Swaps in a nanobody designed against a Bacillus helix-turn-helix transcriptional regulator

Target sequence: MEIDLSNLSLGEKLRLKRRLGNLSQVQLCLELGLSHTDVPVISQIENGHIEKLPKKFVEPINKYLDIKE

Starting nanobody, numbered sequentially along the chain: QVQLVESGGGVVQPGRSLRLSCAASGSISGIREVGWYRQAPGKQRELVASIRVALGITNYADSVKGRFTISRDNSKNTMYLQMNSLKPEDTAVYYCYAQKYVDTGPYHAGLESYWGQGTQVTVSS

In silico complex, binder last:
């Protein structure tokens, strides 16, 4: 089955890729070099509660999702 | 718990190719890194190739760059090592390796490592 991701928000893409990779939110934080205190921020990003990515998260998340700004 | 099973080893002549396979089973969530190590008699176990799974970053020992290729088939939970242009110096027991995250709470995770039993690769005339 092929899934079209072109219409997904950043948070939806992040959640989908994380779940397809079988990672919890804390595991994703650690993998990206983020801190355990960033887990709530990852959750907010995935849920669409952040309009603009905070600077700390821009490069790690874009690289993880393979996205250019 | 993760079980790793290697296959594809054997005896080959110099210059030939082999493809090693590593099948993973068990609790395969949270995989951080997978790869291959080798150990020749009387030598320390050394990294051959690895993949940081979520990031897609591969790493190779200098001695195998350009000759060996590591890859994964996500649909089969299987990893491969394609070994081309084999040399007698590549003779060793090859071990499949995996490292996974294990959550210890909503904000904490540890790491666990798992090894296969090894498969012999012998390169000689």
């Amino acid at each position: 089955m092929e899934i079209d991701l072109s219409n997904l928000s950043l948070g939806e893409k992040l959640r989908l890729k994380r779940r397809l990779g079988n990672l919890s939110q804390v595991q994703l934080c650690l993998e990206l070099g983020l801190s355990h205190t960033d887990v709530p921020v990852i959750s907010q990003i995935e849920n669409g509660h952040i309009e603009k990515l905070p600077k700390k998260f821009v490069e790690p998340i874009n690289k993880y999702l393979d996205i250019k700004e | 718990q993760v079980q790793l099973v290697e296959s594809g080893g054997g005896v080959v002549q110099p210059g030939r190719s082999l493809r090693l396979s590593c099948a993973a089973s068990g609790s395969i969530s949270g995989i951080r890194e997978v790869g291959w190590y080798r150990q020749a008699p009387g030598k320390q176990r050394e990294l051959v190739a690895s993949i940081r799974v979520a990031l897609g970053i591969t790493n190779y020992a200098d001695s195998v760059k350009g000759r060996f290729t590591i890859s994964r088939d996500n649909s089969k939970n299987t990893m491969y090592l394609q070994m081309n242009s084999l040399k007698p110096e590549d003779t060793a027991v090859y071990y499949c390796y995996a490292q996974k995250y294990v959550d210890t709470g909503p904000y904490h995770a540890g790491l666990e490592s798992y090894w296969g039993q090894g498969t012999q690769v012998t390169v000689s005339s």

The site combined helical target residues, including Gln27, Leu30, Glu31, Val39 and Pro40, with loop residues such as Asn22 and Ser24. All three of the nanobody's binding loops, CDR1 to CDR3, reached it. Each trial was compared with the incumbent, the best design up to that point. Every structure and outcome here was computed, so even the believable effects are unmeasured predictions.

Trial 1. R52K/Y101F changed two binder residues that met the target's Glu31. Arg52, in CDR2, formed a salt bridge with it. Tyr101, in CDR3, hydrogen-bonded to its side chain and backbone while lying against it and the target's Gln27 and Leu30. Predicted affinity decreased, and the variant had no reliable pose. Both swaps look conservative, but lysine lacks arginine's broad hydrogen-bonding head and phenylalanine lacks the hydroxyl. Either loss could have mattered.

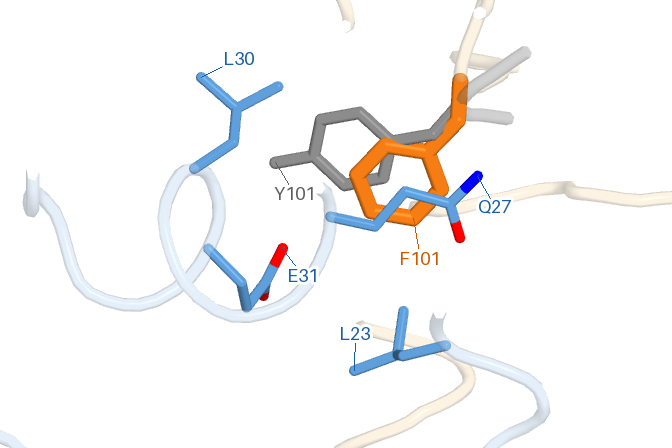
Y101F beside the target's Leu23, Gln27, Leu30 and Glu31, with the old side chain in gray, the new one in orange and target residues in blue. Only one of the repeated predictions is pictured each time, with dashes for its possible hydrogen bonds; some don't hold up in repeat predictions, and the text doesn't count them.

Trial 2. S29E/R32Y altered CDR1, where Ser29 grazed the target's Asn22 and Arg32 made another salt bridge to the target's Glu31. The variant ranked lower than the incumbent, and its placement was uncertain. Removing a positive charge and adding a negative one probably suited this acidic spot poorly.

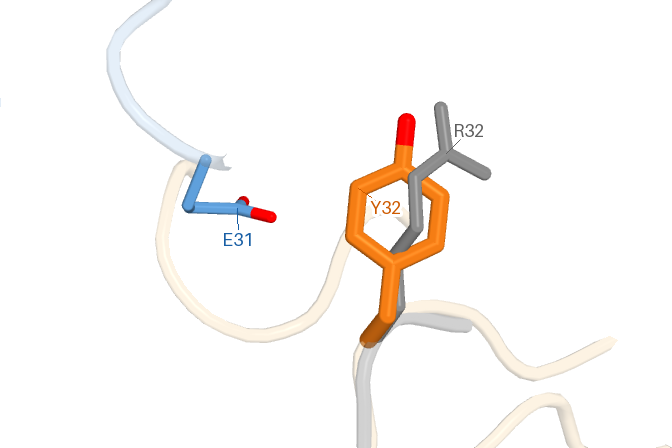
R32Y shown with the target's Glu31.

Trial 3. R52I/Y101N returned to the binder's Arg52 and Tyr101, with their salt bridge and hydrogen bonds to the target's Glu31. This pair lowered predicted affinity and left no dependable model of the complex. Isoleucine cannot pair with a carboxylate, and asparagine, though polar, is probably too short to stand in for tyrosine.

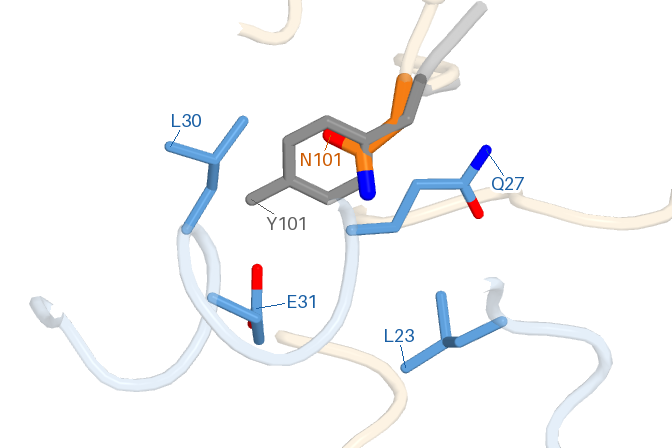
Y101N, overlaid on the earlier design's pose, near the target's Leu23, Gln27, Leu30 and Glu31.

Trial 4. Y101I/D103L put aliphatic side chains into CDR3. Tyr101 had rested on the target's Gln27, Leu30 and Glu31, and Asp103 had hydrogen-bonded to the target's Ser24 and Gln27. The design ranked lower, with no clear binding geometry. Neither new side chain can hydrogen-bond, so nonpolar bulk was likely a poor substitute on this partly polar surface.

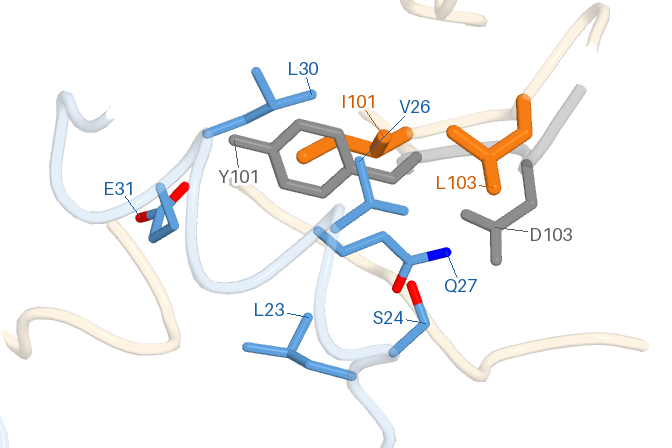
Y101I and D103L, overlaid on the earlier design's pose, with the target's Leu23, Ser24, Val26, Gln27, Leu30 and Glu31.

Trial 5. S29N/L55V replaced the binder's Ser29, at the fringe of the target's Asn22, and its Leu55, which leaned from CDR2 on the target's Glu31. Predicted affinity went down, and no trustworthy pose emerged. Valine may have been too short to keep leucine's contact, although the asparagine could also have been responsible.

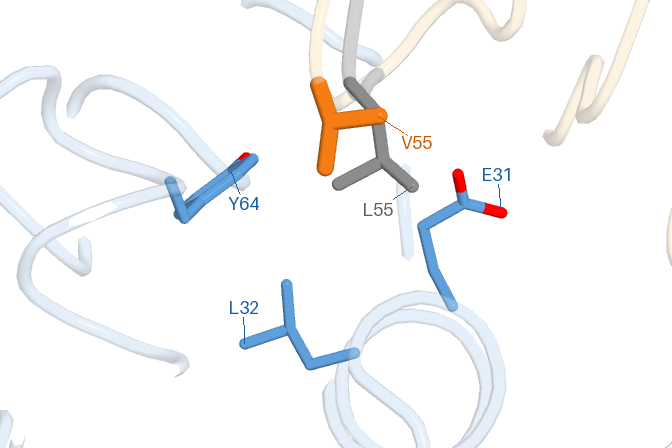
L55V near the target's Glu31, Leu32 and Tyr64.

Trial 6. A54M/Y101M placed methionines at the binder's Ala54, which touched the target's Glu31, and at Tyr101, which both packed against and hydrogen-bonded to it. The incumbent ranked higher, and the variant could not be docked with confidence. Methionine supplies neither a ring nor a hydroxyl, and it may have crowded position 54. Every replacement of Tyr101 had now fared poorly, though always alongside another swap.

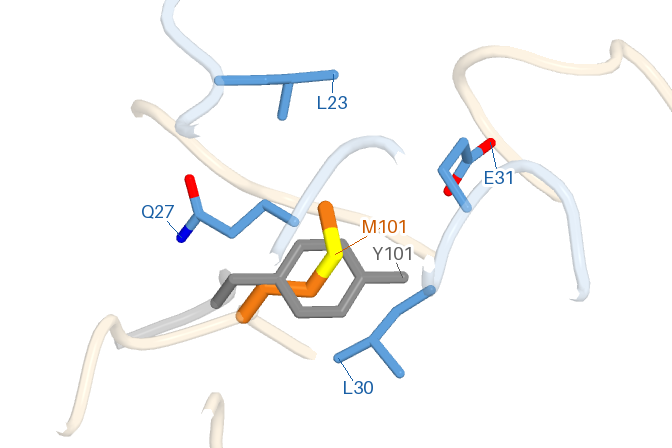
Y101M with the target's Leu23, Gln27, Leu30 and Glu31.

Trial 7. S29D/Y107D introduced aspartates at the binder's Ser29, lightly touching the target's Asn22, and at Tyr107, the CDR3 residue covering the target's Val39 and Pro40. The result was a decrease in predicted affinity and an unresolved pose. A short, charged side chain is costly to bury, so it was plausibly a bad match for that nonpolar patch.

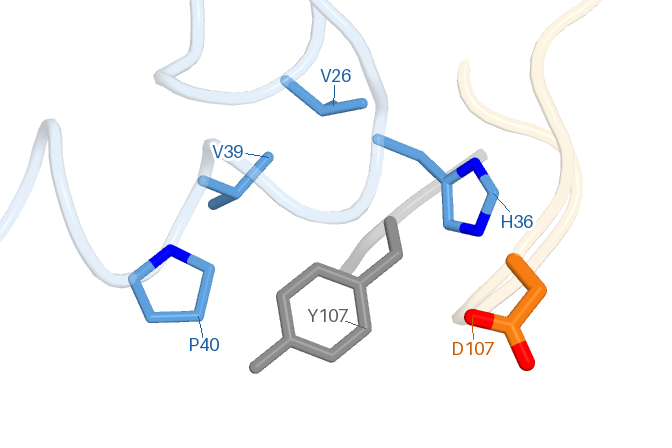
Y107D, overlaid on the earlier design's pose, beside the target's Val26, His36, Val39 and Pro40.

Trial 8. I31M/H108F involved two peripheral binder residues: Ile31 brushed the target's Leu23, and His108 brushed the target's Val26. The variant ranked lower and lacked a convincing pose. Such faint contacts do not explain the result, though these residues may have helped shape their loops.

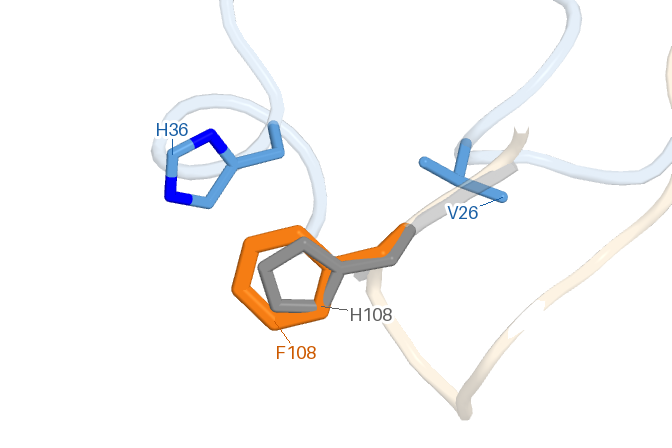
H108F near the target's Val26 and His36.

Trial 9. S29I/D103S exchanged the binder's Ser29, just within reach of the target's Asn22, and Asp103, the hydrogen-bond partner of the target's Ser24 and Gln27. Predicted affinity fell, with no settled placement on the target. Serine can hydrogen-bond, but perhaps could not span both partners as a carboxylate did. The isoleucine's effect could not be separated out.

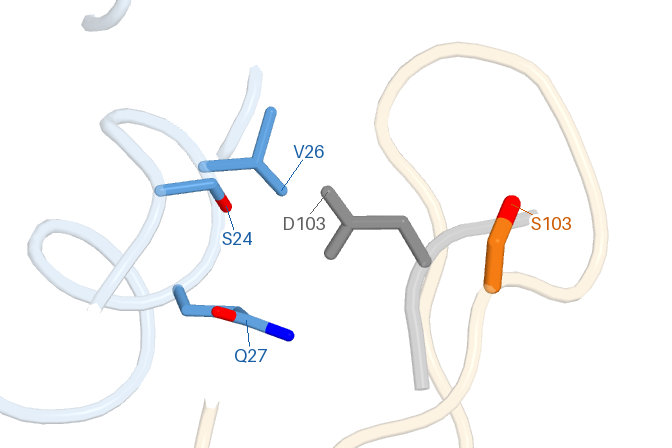
D103S with the target's Ser24, Val26 and Gln27.

Trial 10. S29F/G56K put larger side chains at the binder's Ser29, which skimmed the target's Asn22, and at Gly56 in CDR2, which had no lasting target contact. Predicted affinity increased greatly, and this became the incumbent. Phe29 lay across the target's Asn22, Leu23 and Ser24, while Lys56 packed against the target's Ile67 and formed a salt bridge with its Glu69. The binder's Ala54 lost its contact with Glu31.

The gain probably came from widening the interface, with a flat ring covering one target loop and a long cationic side chain reaching another. Neither swap was tested alone. The earlier swaps at 29 had all lacked a ring, but each also came with the replacement of a residue already engaging the target.

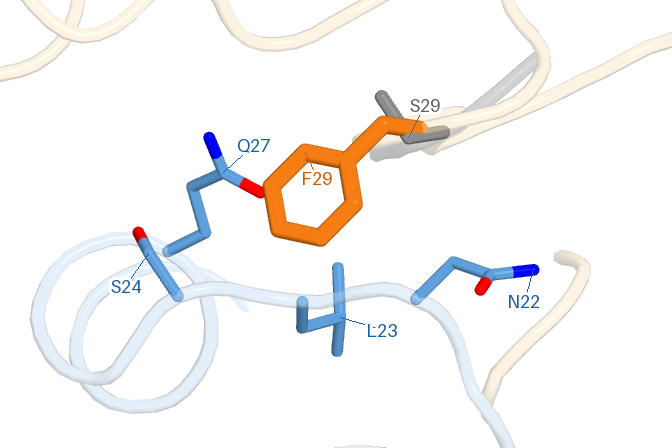
S29F beside the target's Asn22, Leu23, Ser24 and Gln27.

Trial 11. F29S/K56D restored serine where the binder's Phe29 covered the target's Asn22 to Ser24, and reversed the charge of Lys56, which met the target's Ile67 and Glu69. The variant ranked far lower and had no credible pose. It gave up the ring and probably set a carboxylate near Glu69, where like charges would repel.

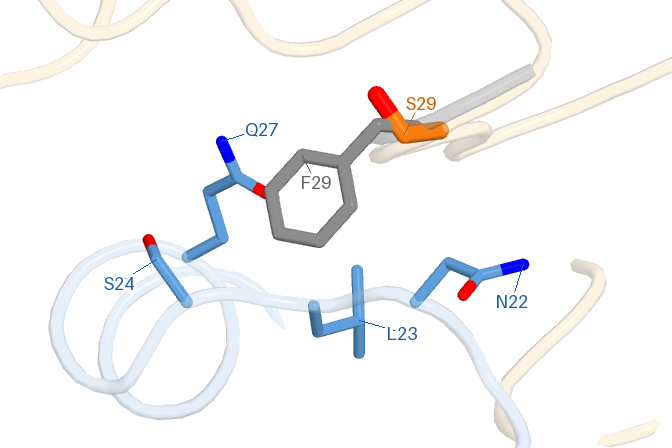
F29S with the target's Asn22, Leu23, Ser24 and Gln27.

Trial 12. G110E/S113N changed two CDR3 residues, Gly110 and Ser113, that made no consistent contact with the target. The design ranked higher and took over as incumbent, carrying Phe29 and Lys56 with it. Neither new residue engaged the target, but the binder's Arg32 now packed against the target's Glu31 as well as pairing with its charge. An indirect effect on loop shape is possible, since replacing glycine restricts the backbone, but the contacts offer no firm explanation.

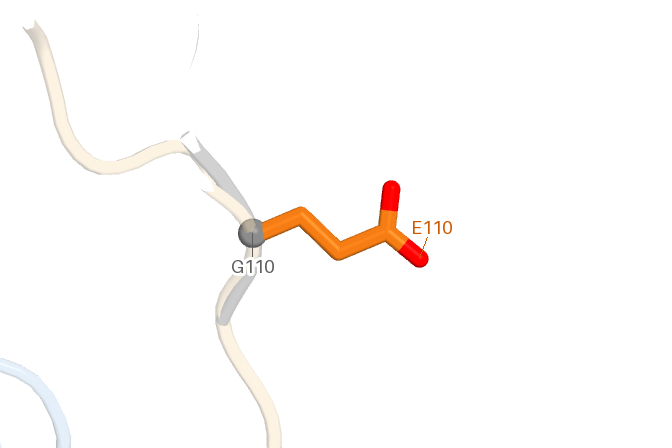
G110E, with no target residue close enough to be drawn.

Trial 13. T58I/T104V replaced threonines in CDR2 and CDR3, neither of which touched the target steadily. Predicted affinity was essentially unchanged, so the incumbent stayed. The new residues also made no stable contact. Both keep threonine's branched shape, and the lost hydroxyls apparently mattered little.

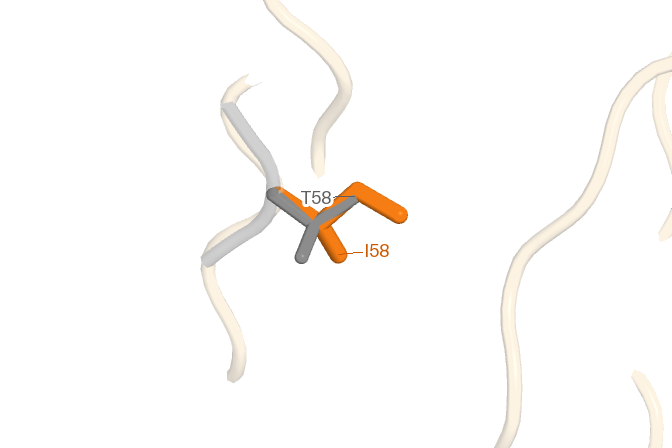
T58I, with no target residue near enough to appear.

Trial 14. L55K/H108S altered the binder's Leu55, by now nestled against the target's Glu31 and Ile67, and His108, which grazed the target's Val26 and His36. Predicted affinity dropped sharply, and the pose became uncertain. Lysine might seem a natural neighbor for a glutamate, but this position may need leucine's nonpolar shape, with Arg32, Arg52 and Lys56 already supplying positive charge. Losing His108 could also have contributed, as in trial 8.

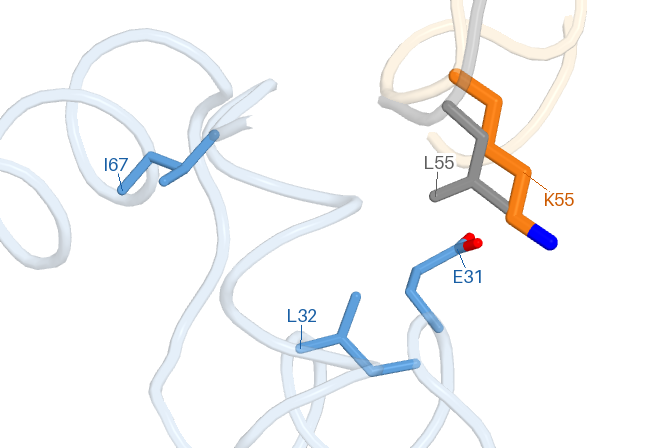
L55K near the target's Glu31, Leu32 and Ile67.

Trial 15. R52Y/Y107M replaced the binder's Arg52, salt-bridged to the target's Glu31, and Tyr107, seated on the target's Val39 and Pro40. The variant ranked below the incumbent. Tyr52 made only glancing contact with Glu31. Met107 kept the packing on Val39 and Pro40, extended it to the target's Thr37, and made a backbone hydrogen bond with the target's His36. The lost salt bridge likely outweighed anything those additions offered.

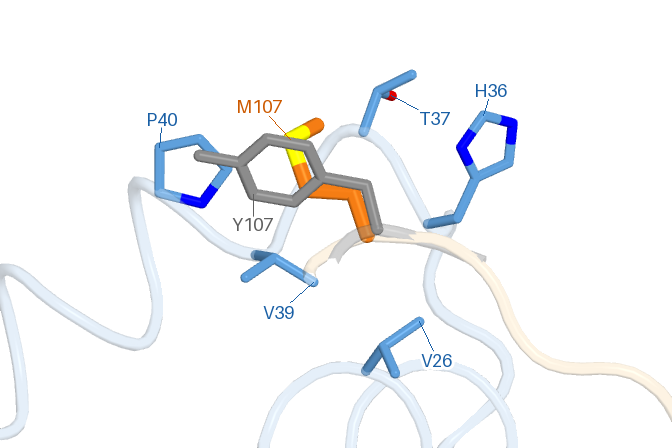
Y107M with the target's Val26, His36, Thr37, Val39 and Pro40.

Trial 16. R32N/P106D targeted the binder's Arg32, which packed and paired with the target's Glu31, and Pro106, at the edge of the target's Val26 and Val39. A large decrease in predicted affinity followed, with no reliable complex. Asparagine lacks arginine's reach and charge, which fits the decline with tyrosine in trial 2. Aspartate may also have loosened CDR3 and put a charge beside nonpolar residues.

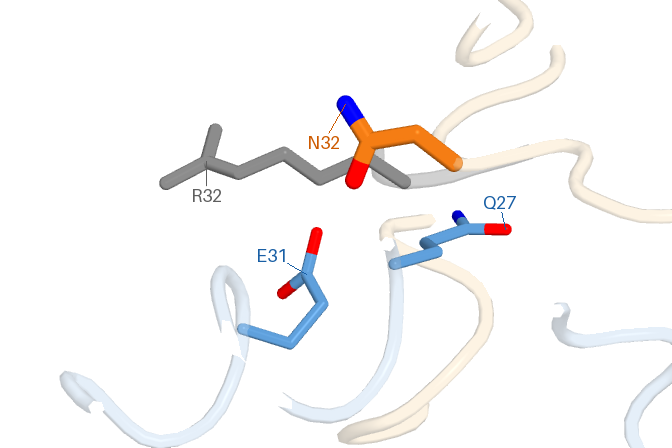
R32N beside the target's Gln27 and Glu31.

Trial 17. K56G/N113S reverted the binder's Lys56, which engaged the target's Ile67 and Glu69, and Asn113, which had no regular target contact. The design ranked lower. Neither Gly56 nor Ser113 held any contact with the target. Losing lysine's packing and salt bridge is the simplest explanation, although Asn113 had arrived in an improving pair and may have helped indirectly.

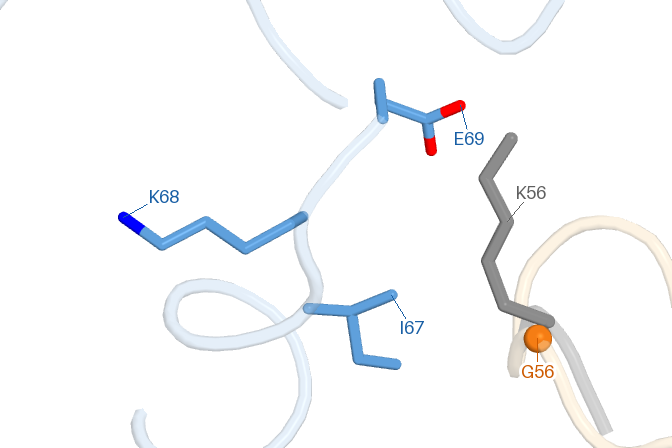
K56G near the target's Ile67, Lys68 and Glu69.

Trial 18. R52Y/Y107F again changed the binder's Arg52, the charge partner of the target's Glu31, this time removing only the hydroxyl from Tyr107 over the target's Val39 and Pro40. Predicted affinity decreased. Phe107 still covered both residues, but Tyr52 hardly reached Glu31, and the binder's Arg32 lost its packing there. Since position 107 kept its contacts here and in trial 15, the shared R52Y is the likelier cause, though it was never tested alone.

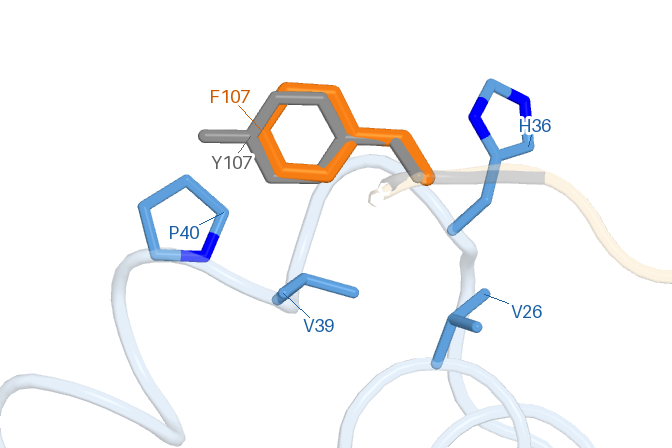
Y107F with the target's Val26, His36, Val39 and Pro40.

The best design overall was the incumbent from trial 12, carrying S29F/G56K/G110E/S113N. It ranked far higher than the starting nanobody, and its predicted interface was moderately confident.

Final sequence: QVQLVESGGGVVQPGRSLRLSCAASGSIFGIREVGWYRQAPGKQRELVASIRVALKITNYADSVKGRFTISRDNSKNTMYLQMNSLKPEDTAVYYCYAQKYVDTGPYHAELENYWGQGTQVTVSS

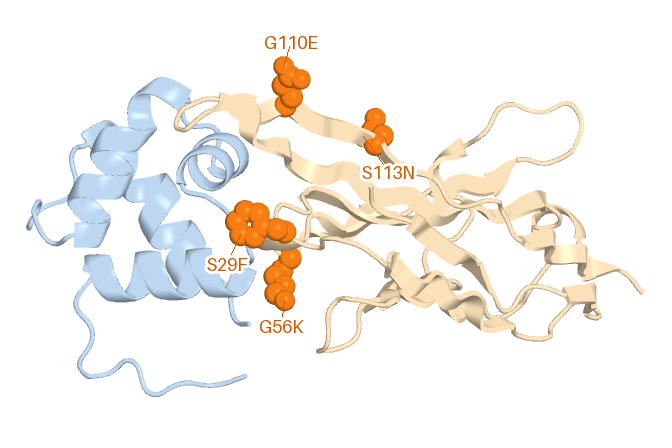
The whole final complex, with the target in pale blue, the binder in pale orange and the side chains that differ from the start as orange spheres.

The predictions favor a binder built around the target's Glu31. That means arginines at binder positions 32 and 52 for salt bridges, a leucine at 55 packing against Glu31 and Ile67, and a tyrosine at 101 whose ring covers Gln27 and Leu30 while it hydrogen-bonds to Glu31. Nearby, Asp103 provides polar contacts to the target's Ser24 and Gln27, and the backbone of Gly30 bonds to that of the target's Asn22.

Around this core, the models favor an aromatic ring at binder position 29 over the target's Asn22 to Ser24, together with a long positive side chain at 56 for Ile67 and Glu69. The target's Val39 and Pro40 appear to want a sizeable, largely nonpolar residue at 107: tyrosine, phenylalanine and methionine all kept that contact. Glu110 and Asn113 were favored as a pair, for unclear reasons.

The predictions argue against removing either arginine, replacing Tyr101 or Asp103, shortening or charging Leu55, disturbing His108, and putting aspartate at 56, 106 or 107. Since every trial changed two residues, each of these preferences remains an inference from paired swaps.